# Fitting a helical minibinder to a Nudix hydrolase domain

A surface that mixes nonpolar side chains with charged groups and exposed backbone poses a chemical problem: a binder must cover the greasy parts without stripping water from polar groups that it cannot pair. The target here, a Nudix hydrolase domain-containing protein, presented such a surface to an 87-residue helical minibinder. Every structure was modelled, and every verdict on binding is a prediction from the modelled interface rather than a measurement.

Target sequence: MAIALSCGLVLLNEDAEILLAHATETRHWDIPKGAPEPGESDREAALRETREETGLVLAPHTLIELGRFALRRGKDVHLFATRLRRADISLNALICTSMFASYHSGRLIPEMDAYRWASADDVPHYASQSLARLFAVALPLAEIHARLLAAGR

Starting binder: MDLLELLEQIAKTVQKHPEESVVENFVEQLQKHINDPEVVAKLSPKEFKLLKKFHKVLKKLLKSIKGDDKEEIEKAKKELKELVKKN

A model of the two together, with the target as the first chain:
Amino acid sequence: MAIALSCGLVLLNEDAEILLAHATETRHWDIPKGAPEPGESDREAALRETREETGLVLAPHTLIELGRFALRRGKDVHLFATRLRRADISLNALICTSMFASYHSGRLIPEMDAYRWASADDVPHYASQSLARLFAVALPLAEIHARLLAAGR
Amino acid sequence: MDLLELLEQIAKTVQKHPEESVVENFVEQLQKHINDPEVVAKLSPKEFKLLKKFHKVLKKLLKSIKGDDKEEIEKAKKELKELVKKN
């Protein structure tokens, strides 16, 4: 059975909160992620998906690699991380340019329509169960944050 | 935020999807930017002028789409591309 892969970005602020984007017309908030395109590295895919889903343009050298993880049966994620100060972005300025056909109207609308910082305690209330479990067990946000600080981020 | 990269991405999306819902979304989002002091404070005067000019052309495009004015639609799309063109 083929395993689907998404490449994603864990963006933390100085308080180790993670940037989440609300998937339009769903109940879930997610990190920016998606499948790599032909000829694209996984790091490049994570950067492109972040640009498309949030408008943030991040330099490749600022990312650390977290690894590849099973998100759920049949789905893996390859994760990268970086760190920005909360003051360096305005959540209201983030714009999703990736469009999809509305489940309700069929009109093209942004895939993401809202953004938030979420603490480790908040993640289970906003993220999918599989994503929340990943950050609770395999990749605690505090540990990712410490790794970013150690890498000079 | 790199404003030029963002506006270039919006222009590319509008070129690919010159539909009322898509253009209206960006008109609304950029209006929020223009009205947000925290966003504006991070822009140079030159960048703020570009943002306002790009927004104005997007509004013209939306009006042209609503009026089904094919000539004006193509003219506005070309203007957006020229605004984000690097020299």

The binder's first helix lay against target V57, I95, T97 and M99. Its second ran from target R107, L108 and P110 toward I95 and A93, and its third reached target A87 and A93. Each step made two swaps in the working design, the best sequence up to that point.

1. Once M1F and N25Y were in the sequence, predicted affinity was about unchanged, and neither swap was kept. Binder position 1 had no stable contact with either side chain. In helix 2, N25 had touched only target P110, whereas Y25 also covered I95 and M99 and hydrogen-bonded to the C96 backbone. The contacts did not explain why this brought no gain.

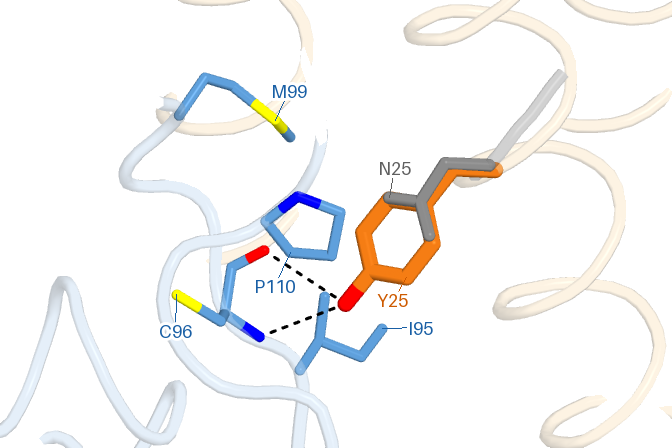
N25Y beside target I95, C96, M99 and P110, with the old side chain in gray, the new one in orange and target residues in blue. These views use one predicted model apiece and draw its polar contacts as dashes; the discussion ignores those that don't recur across predictions.

2. Introduced into the working design, D2F and N25F boosted predicted binding, and both were carried forward. In helix 1, F2 reached target V57, where D2 had lacked a steady partner. F25 extended the contact with target P110 to I95 and M99. Both rings plausibly shielded nonpolar surface from water, although their contributions could not be separated.

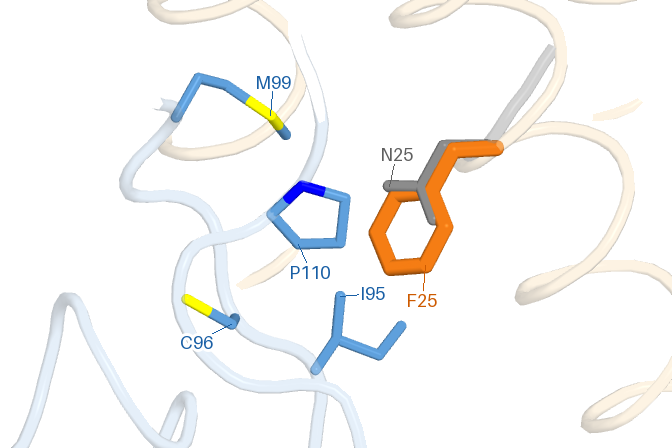
N25F beside target I95, C96, M99 and P110.

3. Binding was computed for Q9W with F25L, which hurt it severely, and the pair was discarded. Q9, in helix 1, had hydrogen-bonded to the side chain and backbone of target R51 and rested on T97, while F25 had covered target I95, M99 and P110. The variant could not be placed reliably on the target. Lost polar pairing, crowding by tryptophan or leucine's shorter reach could each have contributed.

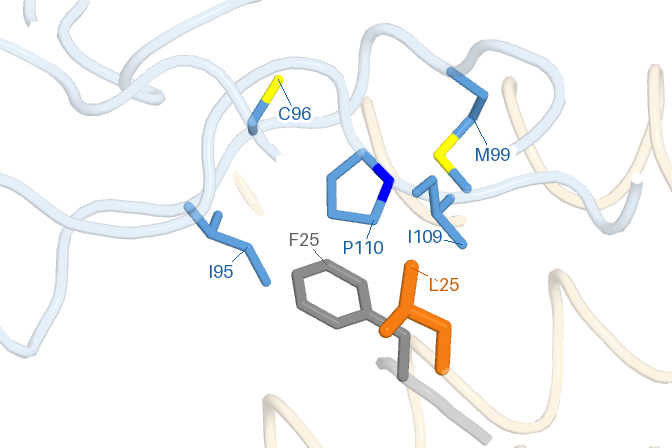
F25L beside target I95, M99, I109 and P110.

4. The swaps were Q9Y and Q29H, and the binder's predicted hold became far looser. Neither was kept. Q9 had paired with target R51, and Q29, in helix 2, had lain against target I95. No dependable complex emerged. As in step 3, a ring at binder position 9 may have fitted poorly where a slender amide had served.

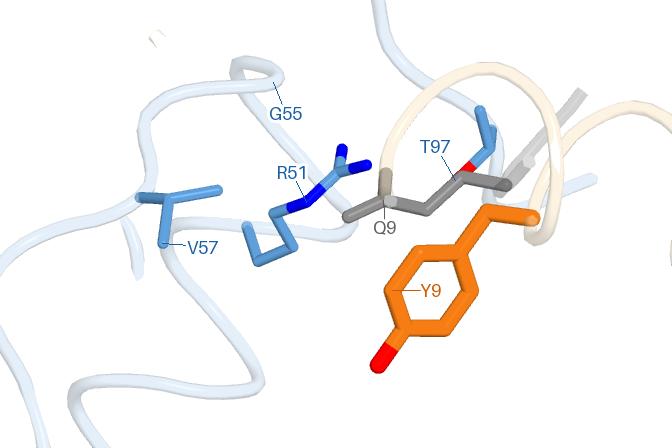
Q9Y beside target R51, G55, V57 and T97.

5. The model suggested that F2I and E20R left affinity about where it was, so the working design stood. I2 lost the contact with target V57. In helix 2, E20 had only grazed target R107, and R20 put a like charge near it. Neither apparent drawback showed in the outcome, suggesting that both positions were peripheral.

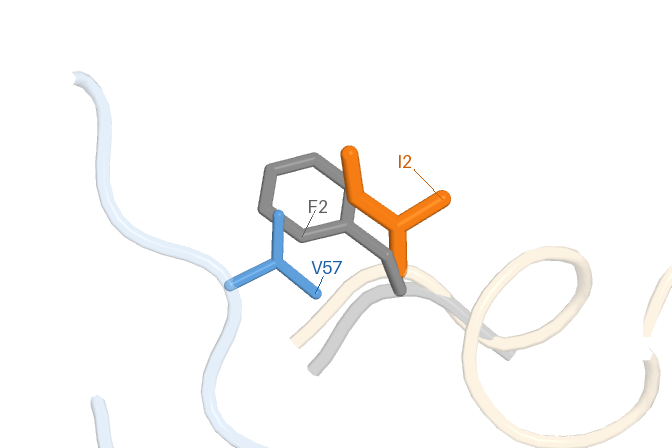
F2I beside target V57.

6. Relative to the working design, Q9E and F26L weakened the predicted association and were dropped. E9 exchanged glutamine's hydrogen bonds for a salt bridge to target R51, but brought negative charge close to target E52. In helix 2, F26 had covered target I95, T97 and M99, whereas L26 merely brushed I95 and T97. Binder F2 also lost target V57, and binder T13 lost both target M99 and its hydrogen bond to the T97 backbone. Repulsion and poorer packing were both plausible causes.

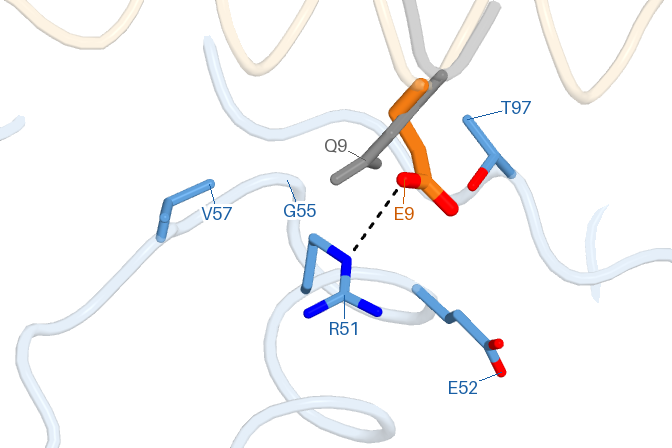
Q9E beside target R51, E52, V57 and T97.

7. With E5W and F26W in the sequence, expected affinity was far lower, and the pair was rejected. E5, in helix 1, had leaned on target V57, and F26 had sat over target I95, T97 and M99. The new contacts were too uncertain to read. Tryptophan may have been too large for binder position 26, though the other swap could also have been responsible.

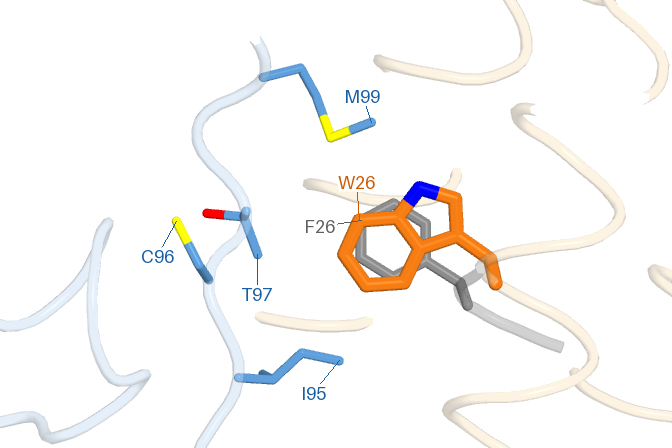
F26W beside target I95, C96, T97 and M99.

8. Placed in the working design, F25N and Q29M greatly impaired modelled binding and were set aside. M29 lay against target I95, as Q29 had, but the restored N25 kept only target P110 and gave up I95 and M99. Losing the ring's nonpolar cover was the likelier cause, although a cost from methionine could not be excluded.

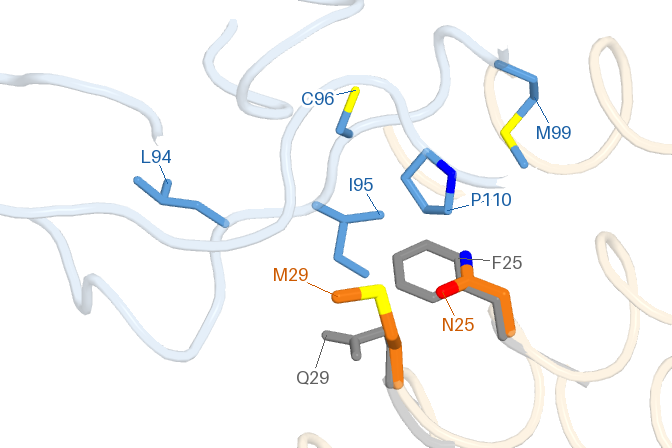
F25N and Q29M beside target L94, I95, M99 and P110.

9. Binding was computed for E5M with L6Q, which neither helped nor hurt appreciably, and the working design stayed. M5 still met target V57. Its helix 1 neighbor Q6 kept leucine's contact with target I95 and added a hydrogen bond to the A93 backbone. That gain may have been offset, since binder F2 left target V57 and binder T13 lost its bond to the target T97 backbone.

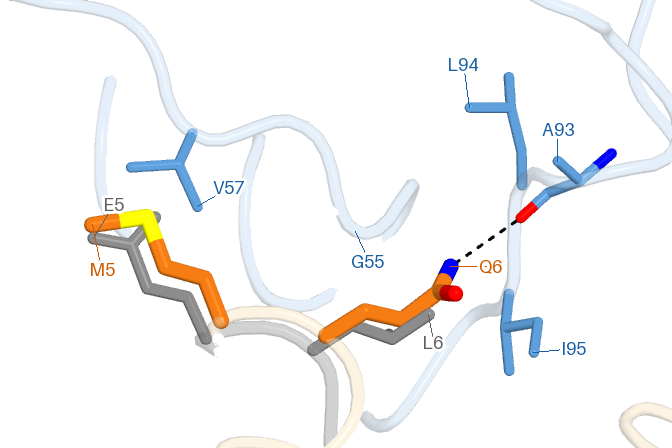
L6Q and E5M beside target V57, A93, L94 and I95.

10. The swaps were H17Y and V22W, and the predicted grip on the target loosened sharply. Both were discarded. H17, in the loop after helix 1, had rested on target L108, and V22, in helix 2, had fitted against target M99 and L108. Modelling gave no trustworthy arrangement. Replacing compact valine with a bulky indole may have pushed the surfaces apart.

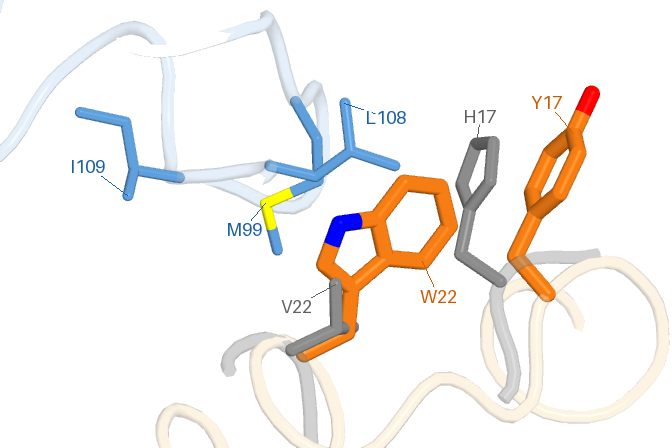
V22W and H17Y beside target M99, L108 and I109.

11. The model suggested that L6A and L30F left affinity lower than before, and neither was retained. A6 gave up target I95 and scarcely reached G55, while F30, in helix 2, lost even leucine's light touch on I95. Binder I10 and K42 gained contacts with target I95 and I89, respectively, and binder H33 moved its hydrogen bond from the backbone of target A93 to that of N92. These adjustments apparently did not repay the lost packing.

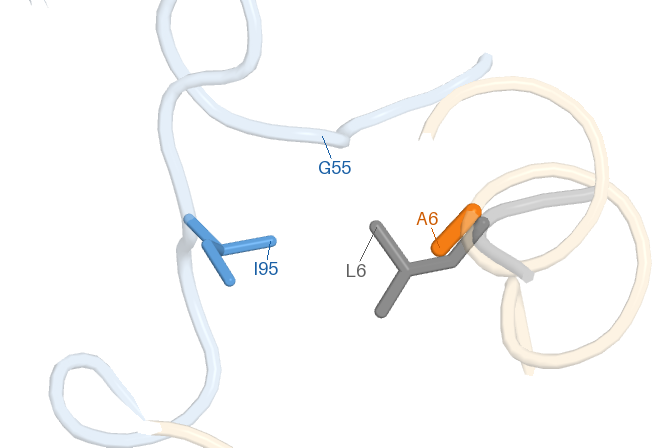
L6A beside target G55 and I95.

12. Relative to the working design, E5L and D36N hardly altered the predicted association and were not adopted. L5 met target V57, as glutamate had. In the loop before helix 3, D36 had skimmed target S90 and N92, and N36 hydrogen-bonded to N92. Such a bond may gain little if it simply replaces one to water.

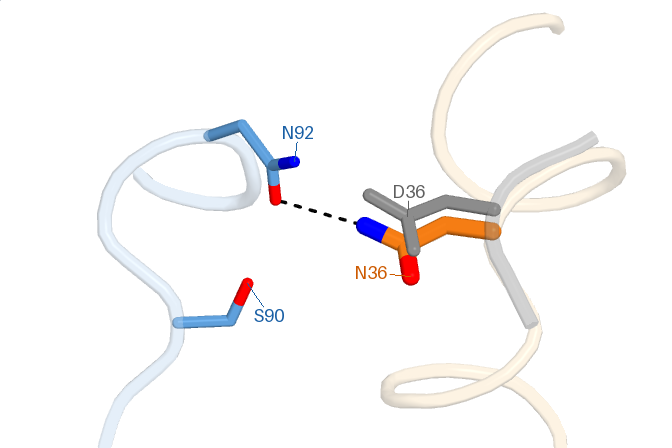
D36N beside target S90 and N92.

13. Once F2I and E5F were in place, computed affinity was essentially unchanged, and the working design stood. I2 again lost target V57, while F5 kept the contact that E5 had made with it. Together with steps 9 and 12, this suggested that a greasier side chain at binder position 5 offered little.

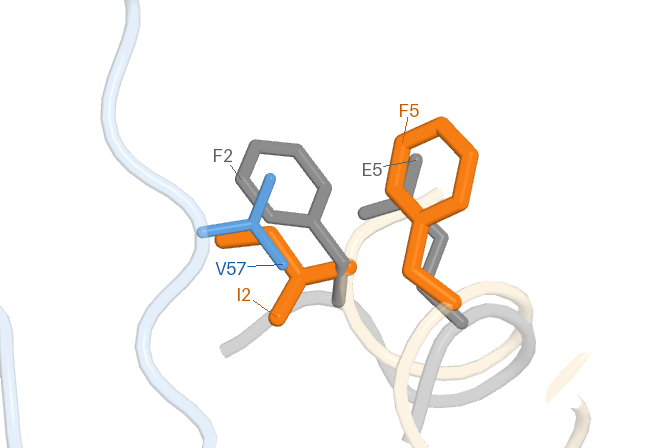
E5F and F2I beside target V57.

14. Swapped into the working design, F25W and H33P left predicted binding much the same and were not kept. W25 held target P110 and traded I95 and M99 for D113 and a hydrogen bond to the C96 backbone. Late in helix 2, P33 still touched target A93 but lost histidine's bond to its backbone and the contact with I95. Binder L30 gained target I95, while binder F26 lost target M99. Gains and losses may have balanced.

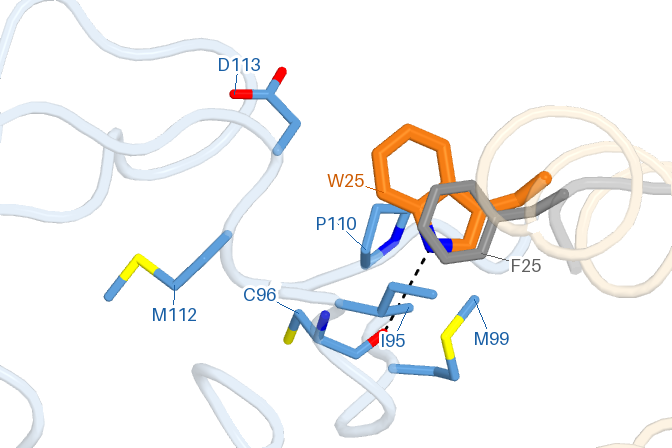
F25W beside target I95, C96, M99, P110 and D113.

15. Binding was modelled for H17F with H33R, which hurt it, and the pair was dropped. F17 added target M99 to the existing L108 contact. R33 preserved histidine's contacts and added hydrogen bonds to the backbone of target N92 and L94. The richer contacts did not explain the decline, though immobilizing and dehydrating arginine can be costly.

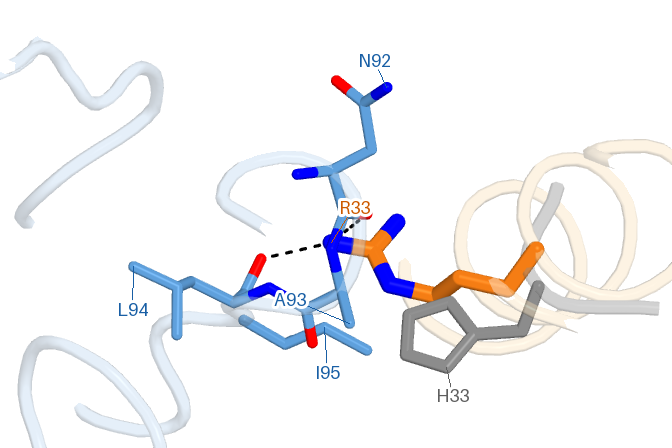
H33R beside target N92, A93, L94 and I95.

16. The swaps were H33Y and D36T, and the expected hold was looser, so neither was kept. Y33 reproduced histidine's packing on target A93 and I95 and its bond to the A93 backbone. T36 lost the faint contacts with target S90 and N92, while binder K32 gained a bond to the N92 backbone. These small differences offered no clear cause.

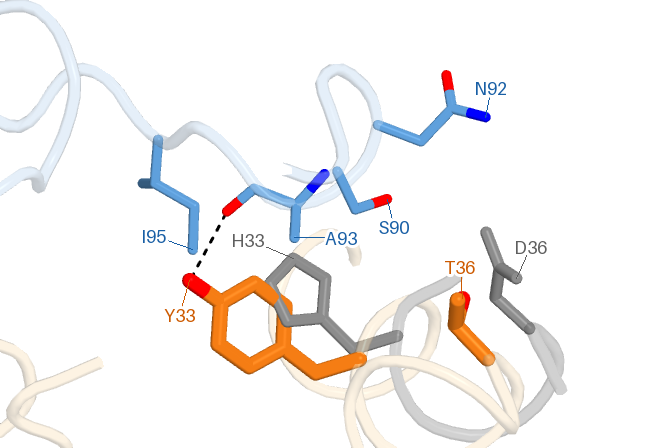
H33Y and D36T beside target S90, N92, A93 and I95.

17. The model suggested that H33N and K42M left affinity higher than before, and both entered the working design. N33 gave up the bond to the target A93 backbone and only brushed N92, A93 and I95. In helix 3, M42 replaced lysine's bond to the target A87 backbone with packing against I89 and S90. The gain could have come from this uncharged contact, from less bulk at binder position 33, or from both.

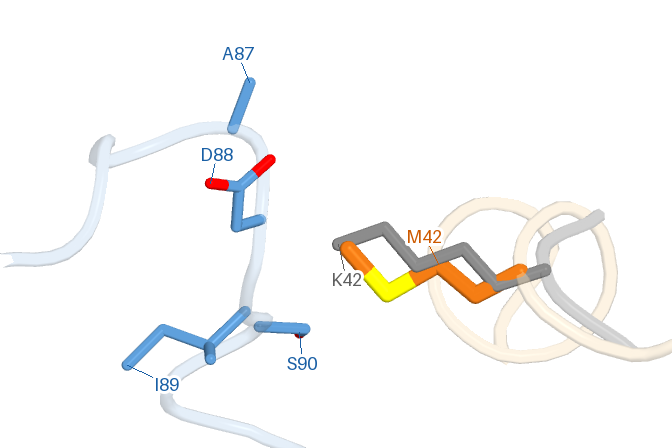
K42M beside target A87, D88, I89 and S90.

The best design overall carried D2F, N25F, H33N and K42M. Its interface was modelled with confidence, and it was predicted to bind far better than the starting binder.

Final binder: MFLLELLEQIAKTVQKHPEESVVEFFVEQLQKNINDPEVVAMLSPKEFKLLKKFHKVLKKLLKSIKGDDKEEIEKAKKELKELVKKN

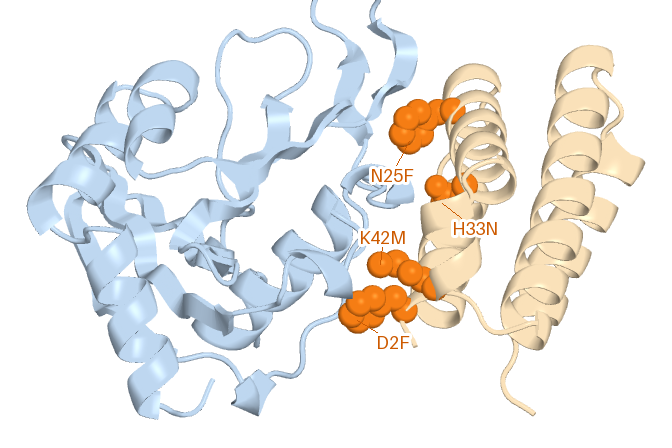
The final complex, with the target in pale blue, the binder in pale orange and the side chains that differ from the start as orange spheres.

Because swaps came in pairs, the preferences of single positions remained inferences. The predictions favored covering target I95, T97, M99 and P110 with phenylalanines at binder positions 25 and 26, flanked by L6, Q29 and compact V22. They also favored a neutral glutamine at binder position 9, facing target R51, and methionine at 42, against target I89, together with a small asparagine at 33. Binder positions 2 and 5, near target V57, tolerated variety.

The predictions disfavored designs with aromatic or acidic residues at binder position 9, tryptophan at 22 or 26, smaller side chains at 25 or 26, alanine at 6, or arginine or tyrosine at 33. Added hydrogen bonds did not reliably improve predicted binding, and this site appeared to prefer nonpolar cover of a fitting size.